Q: The target is bifunctional dihydrofolate reductase-thymidylate synthase from Oomycota.

Target sequence: MSPRRLPVSLIAACSVNRVIGKQGRLPWNLPADWAFFSTATQNQVLVVGRRSFEEFDEPIPNRHTIVVSSTLQKLQVDATNARWPSVQFARTLEQALQLANTDPQYRNCNRVFVGGGERLYKEAMDSEVADSCYVSRVHQYITDGDTFFPEWTEQFPNLTYSAKTNGGRSIRCV

Starting minibinder: MTEEEKKAAKEYRKLIKKLYKEFKKENPEATFLDFINSPEFIKLNKEAEKENFEGIVFIIAGEMAAEEKDEDLEFLYLDKDN

Predicted starting complex, target first:
Amino acid sequence: MSPRRLPVSLIAACSVNRVIGKQGRLPWNLPADWAFFSTATQNQVLVVGRRSFEEFDEPIPNRHTIVVSSTLQKLQVDATNARWPSVQFARTLEQALQLANTDPQYRNCNRVFVGGGERLYKEAMDSEVADSCYVSRVHQYITDGDTFFPEWTEQFPNLTYSAKTNGGRSIRCV
Amino acid sequence: MTEEEKKAAKEYRKLIKKLYKEFKKENPEATFLDFINSPEFIKLNKEAEKENFEGIVFIIAGEMAAEEKDEDLEFLYLDKDN
């Protein structure tokens, strides 16, 4: 029996200048971005860094969260698991992907989404583990951002499809 | 898009609009974002996934939310191609 390997996608929202965060928070609150992200990752594995996980009061429902942190503390893991037993932790992206491919709780998942932050996106791109990239491009320039989505065009040169929200809908499928 | 994908997009857009309209009858102040967390939408999204139309559904979801809030976004899907 061949080892299972789920496809891996980066998923991010970034400004025109690739800002993804400001002081640990998104610099915008855009329902359309949330709808895109939520619908895409629904029922799938979502891998996020510790800071991105802590951005919310609870894990995003209806998906399978794996938290990556190189500085995991047992007390913090135990406290999280007391409230949300299915949230899993890994010290590296590689370990998170191994969990996604082997743990039975993910049997019905079809894809792993890497949902940030900056270090996790860079880790994924440097190791070339991602097969595709989903981007919400926020048409704003953010001058005081402190975290960025990596330039993606060399690793992901093929624009499979896109859609704009105020000039009509455009979908280009392979 | 293939002809199959174009047909599916029209059918999913019609179905999602219908379900959202019904959801708002029971929840007059609800937004589209509230609707995507409903059991009806989650089931639809899961069924689309089984038929390999999940990409169409999340694009439609983004578009409908953006239209409702008059937001200016672009959604991109990119891959390695080779």

A: All structures and binding outcomes here are computational predictions, not measured results.

Q: Binder Arg13, in the first helix, has no steady contact with the target. What does arginine 13 to lysine do?

A: The modelled interface is essentially unchanged. Lysine keeps the positive charge and likewise finds no lasting partner, so the starting design remains the current lead.

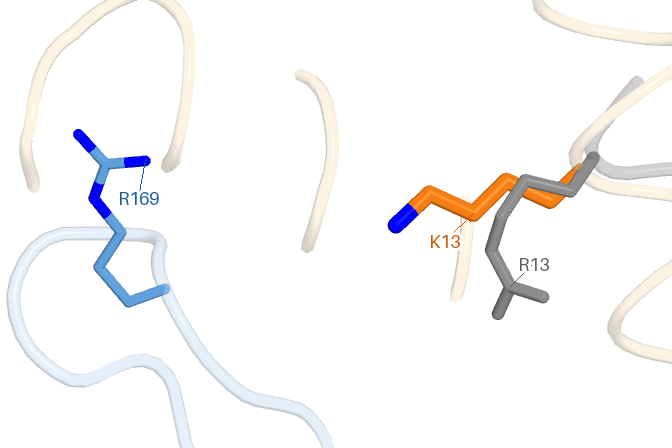
Arginine 13 to lysine, with the old side chain in gray, the new one in orange and target Arg169 in blue. Each close-up shows one of several predicted models, with close polar atoms joined by dashes; a bond that most other predictions lack is treated as absent in the text.

Q: Phe41, in the binder's third helix, rests against target Thr39. What about phenylalanine 41 to leucine?

A: The calculation has no clear preference, and the substitution is not kept. Leucine only grazes Thr39, while binder Ile36 moves against that residue, perhaps compensating.

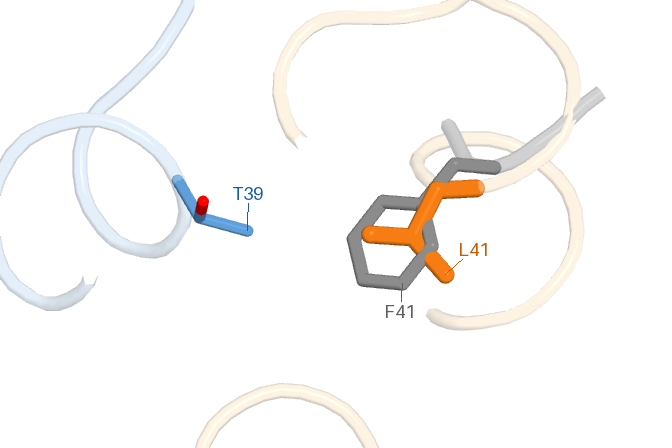
Phenylalanine 41 to leucine beside target Thr39, with the old binder overlaid on the new pose.

Q: And aspartate 81 to serine, in a binder loop that brushes target Pro157 and Asn158?

A: This mutant is level with the current lead. Serine settles against Asn158, to no evident advantage.

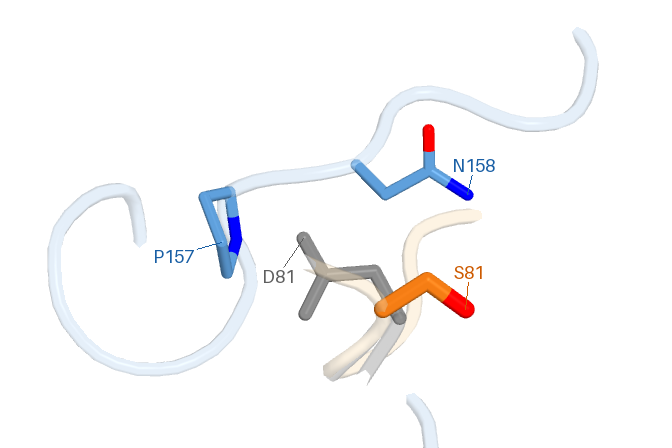
Aspartate 81 to serine, with target Pro157 and Asn158.

Q: Returning to the binder's ring on target Thr39, how does phenylalanine 41 to threonine fare?

A: The modelled interface deteriorates. Threonine makes no steady target contact, and binder Leu33 and Ile36 both lose touch with target Ala35. Since leucine is tolerated, this position probably needs hydrophobic bulk to keep the nearby helices seated.

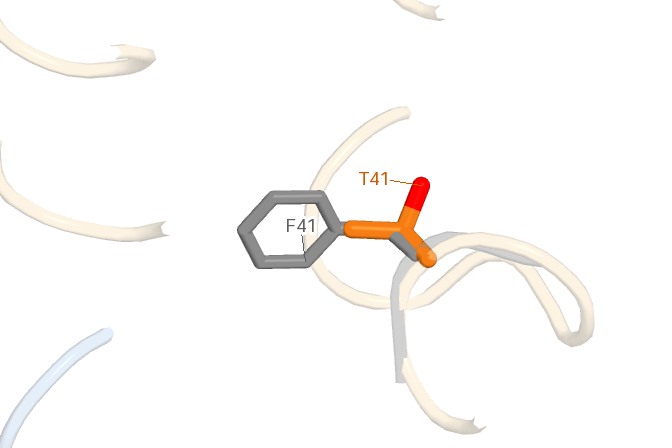
Phenylalanine 41 to threonine, with the old binder overlaid on the new pose.

Q: Glu74, on the binder's strand, pairs backbones with target Arg137 and touches Lys164. What follows from glutamate 74 to aspartate?

A: It makes little difference, and the current lead stays. Aspartate retains the pairing and adds a salt bridge to Arg137 and a hydrogen bond to target His139, but leaves Lys164. The cost of stripping water from these polar groups may offset their new bonds.

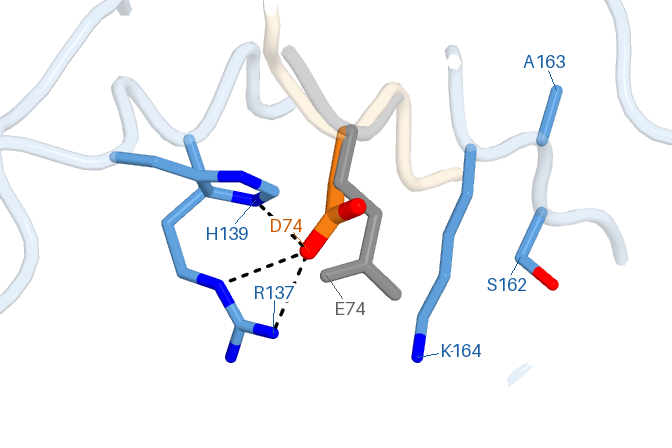
Glutamate 74 to aspartate, with target Arg137, His139 and Lys164.

Q: Lys69, in the binder's fourth helix, lies against target Pro31. What happens with lysine 69 to phenylalanine?

A: The modelled interface improves, and this mutant becomes the current lead. The partner is still Pro31, but an aromatic face probably suits proline's nonpolar ring better than a flexible, charged chain does.

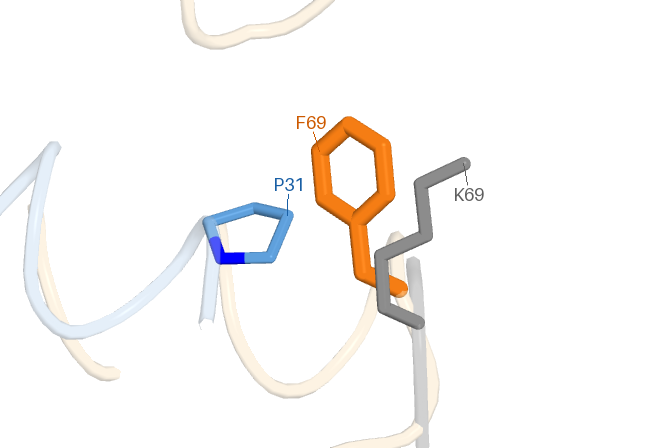
Lysine 69 to phenylalanine beside target Pro31.

Q: One turn away, binder Ala65 touches target Ala32. How about alanine 65 to isoleucine?

A: It is disfavored by the calculation. Isoleucine reaches target Ala35 as well as Ala32, but binder Leu33 loses target Pro31, and binder Glu49 loses its hydrogen bond to target Asn110. The branched side chain may be too bulky here, displacing its neighbors.

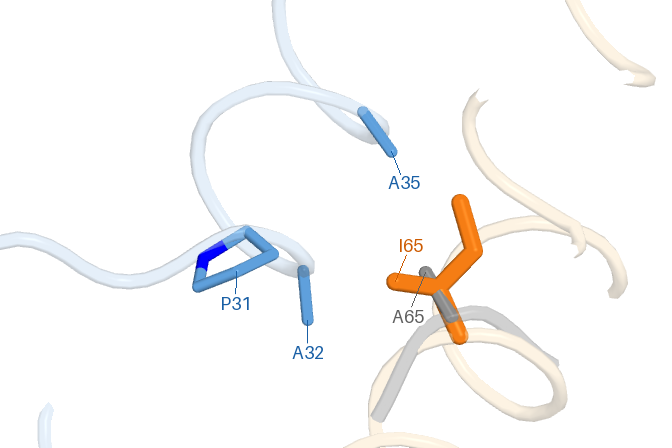
Alanine 65 to isoleucine, with target Pro31, Ala32 and Ala35.

Q: Ile36, in the binder's second helix, contacts target Ala35, and its backbone hydrogen-bonds to target Gln42. What does isoleucine 36 to leucine give?

A: The prediction hardly moves, so isoleucine stays. Leucine loses the hydrogen bond but still covers Ala35, apparently well enough.

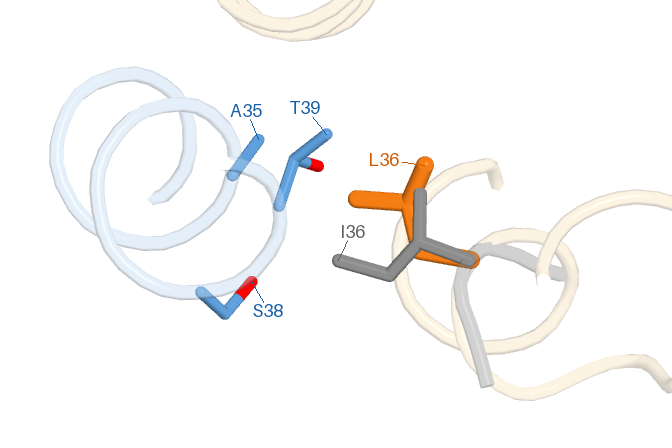
Isoleucine 36 to leucine, with target Ala35, Ser38 and Thr39.

Q: And isoleucine 36 to tyrosine, at that same spot over target Ala35?

A: Again the result is about even. Tyrosine touches Ala35 and hydrogen-bonds to target Trp34 and Ser38, while binder Leu33 loses contact with Trp34 and Ala35. The gains and losses may cancel.

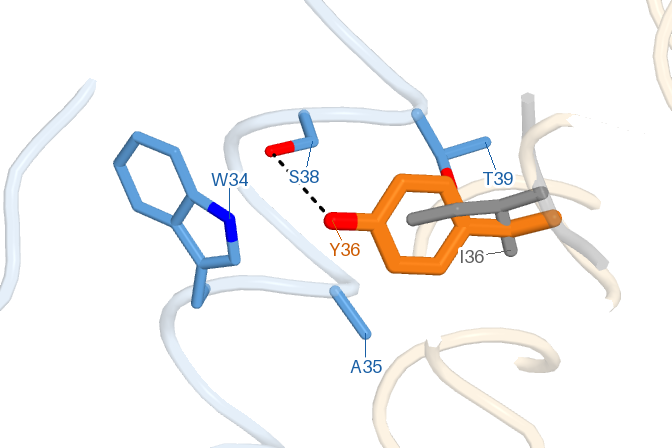
Isoleucine 36 to tyrosine, with target Trp34, Ala35, Ser38 and Thr39.

Q: Asn45, in the binder's third helix, hydrogen-bonds to the backbone of target Thr39. What comes of asparagine 45 to tyrosine?

A: The calculation disfavors this mutant. Tyrosine merely skims target Thr39, Ala40 and Gln44, and the hydrogen bond disappears, as does the one from binder Ile36 to target Gln42. A compact amide seems to fit this polar edge better than a large ring.

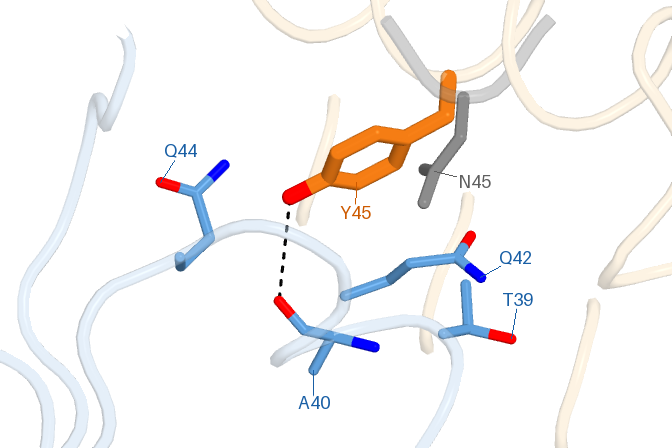
Asparagine 45 to tyrosine, with target Thr39, Ala40, Gln42 and Gln44.

Q: Gly55, in the binder's fourth helix, has only a glancing contact with target Tyr161. What about glycine 55 to arginine?

A: This substitution is favored by the calculation and joins Phe69 in the current lead. Arginine just brushes target Tyr134, and binder Lys46 gains contact with target Asn43, which hardly explains the result. Replacing a flexible glycine may steady the helix.

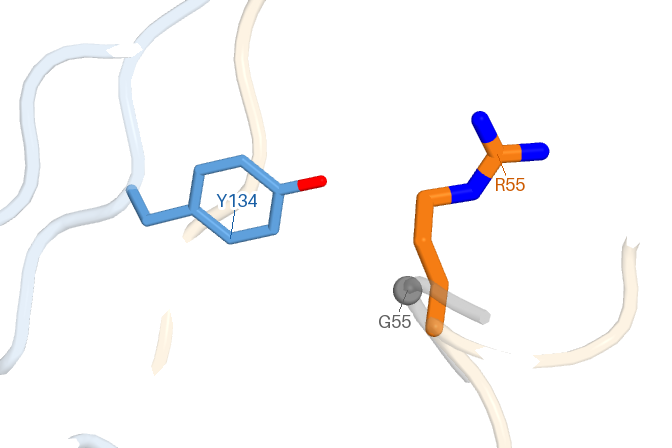
Glycine 55 to arginine, with target Tyr134.

Q: Binder Phe58, on the same helix, sits against target Phe36, Thr39, Ala40 and Tyr134. How does phenylalanine 58 to histidine do?

A: With histidine the modelled interface improves, so it enters the current lead. The smaller ring gives up Phe36 but keeps the other partners, and it hydrogen-bonds to Tyr134 and the Thr39 backbone. The site likely rewards a ring that can also satisfy polar groups.

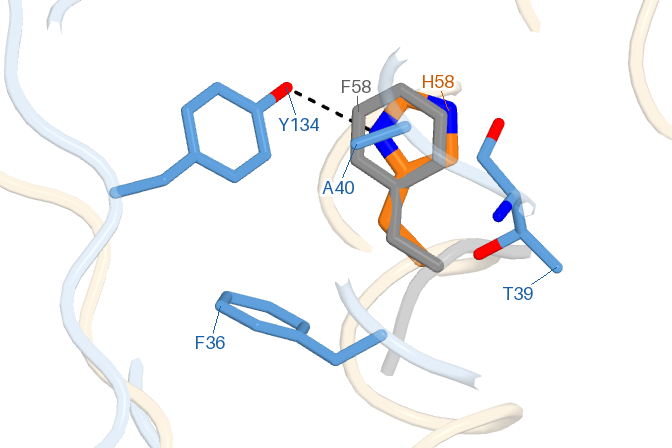
Phenylalanine 58 to histidine, with target Phe36, Thr39, Ala40 and Tyr134.

Q: Phe75, on the binder's strand, nestles against target Ala32, Phe36 and Ser136 and pairs backbones with target Ala163. What does phenylalanine 75 to glutamate do?

A: The modelled interface deteriorates sharply. The mutant cannot be placed reliably on the target, so its contacts are unknown. Most likely, removing the ring and putting a charge into this largely nonpolar site undoes an anchor.

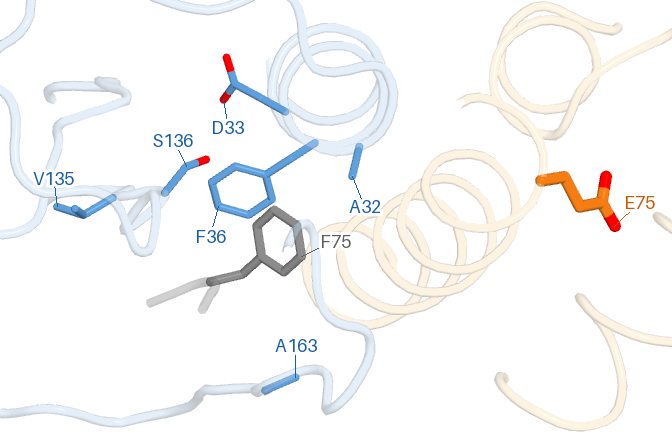
Phenylalanine 75 to glutamate, overlaid on the earlier design's pose, with target Ala32, Phe36, Ser136 and Ala163.

Q: Leu15, in the binder's first helix, makes no lasting target contact. What about leucine 15 to lysine?

A: The calculation is indifferent, and leucine stays. Lysine does not engage the target either, which probably explains why.

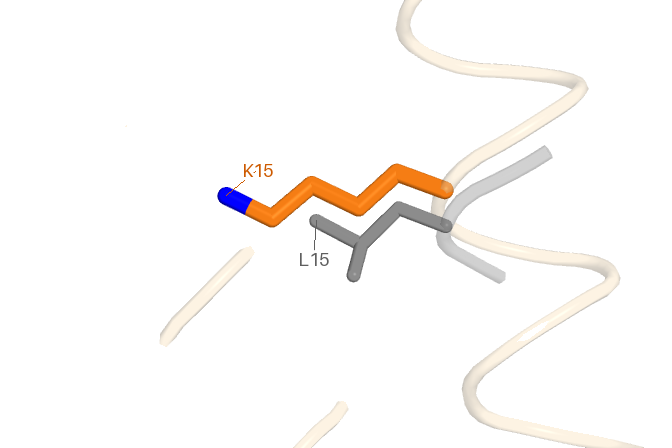
Leucine 15 to lysine in the binder.

Q: Binder Glu5, in that helix, also lacks a steady target partner. What is the effect of glutamate 5 to tyrosine?

A: The mutant roughly ties with the current lead and is not kept. Tyrosine reaches target Thr160 and Tyr161, but binder His58 loses its hydrogen bond to target Thr39, possibly offsetting the gain.

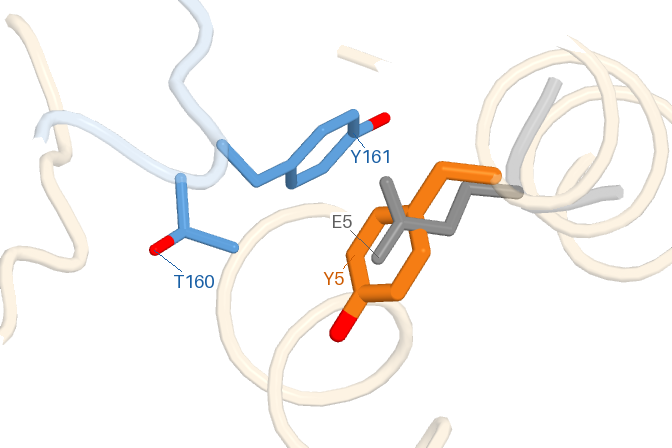
Glutamate 5 to tyrosine, with target Thr160 and Tyr161.

Q: Which design comes out best overall?

A: The one combining lysine 69 to phenylalanine, glycine 55 to arginine and phenylalanine 58 to histidine. The calculation favors it over the start by a wide margin and predicts its interface with confidence.

Final sequence: MTEEEKKAAKEYRKLIKKLYKEFKKENPEATFLDFINSPEFIKLNKEAEKENFERIVHIIAGEMAAEEFDEDLEFLYLDKDN

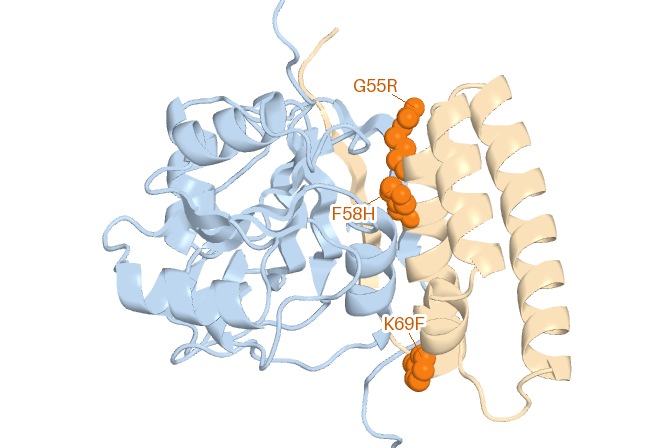
The final complex, with the target in pale blue, the binder in pale orange and the substituted side chains as orange spheres.

Q: What does this target want from a binder?

A: The predictions favor a binder strand, Leu73 to Asp79, whose backbone pairs with target Cys133 to Arg137 on one side and Asn158 to Thr165 on the other. Its Phe75 appears to be a hydrophobic anchor against target Ala32 and Phe36.

On the binder's helices, they favor an aromatic ring at 69 against target Pro31, a hydrogen-bonding ring at 58 between target Thr39 and Tyr134, and arginine over glycine at 55. They also favor keeping a small residue at 65, a compact hydrogen-bond donor at 45 and hydrophobic bulk at 41. Binder positions 5, 13, 15, 36, 74 and 81 tolerate the substitutions tried, with no predicted gain even where contacts are added.

The changes to avoid, by these predictions, are threonine at 41, a large ring at 45, branched bulk at 65 and, above all, a negative charge in place of Phe75.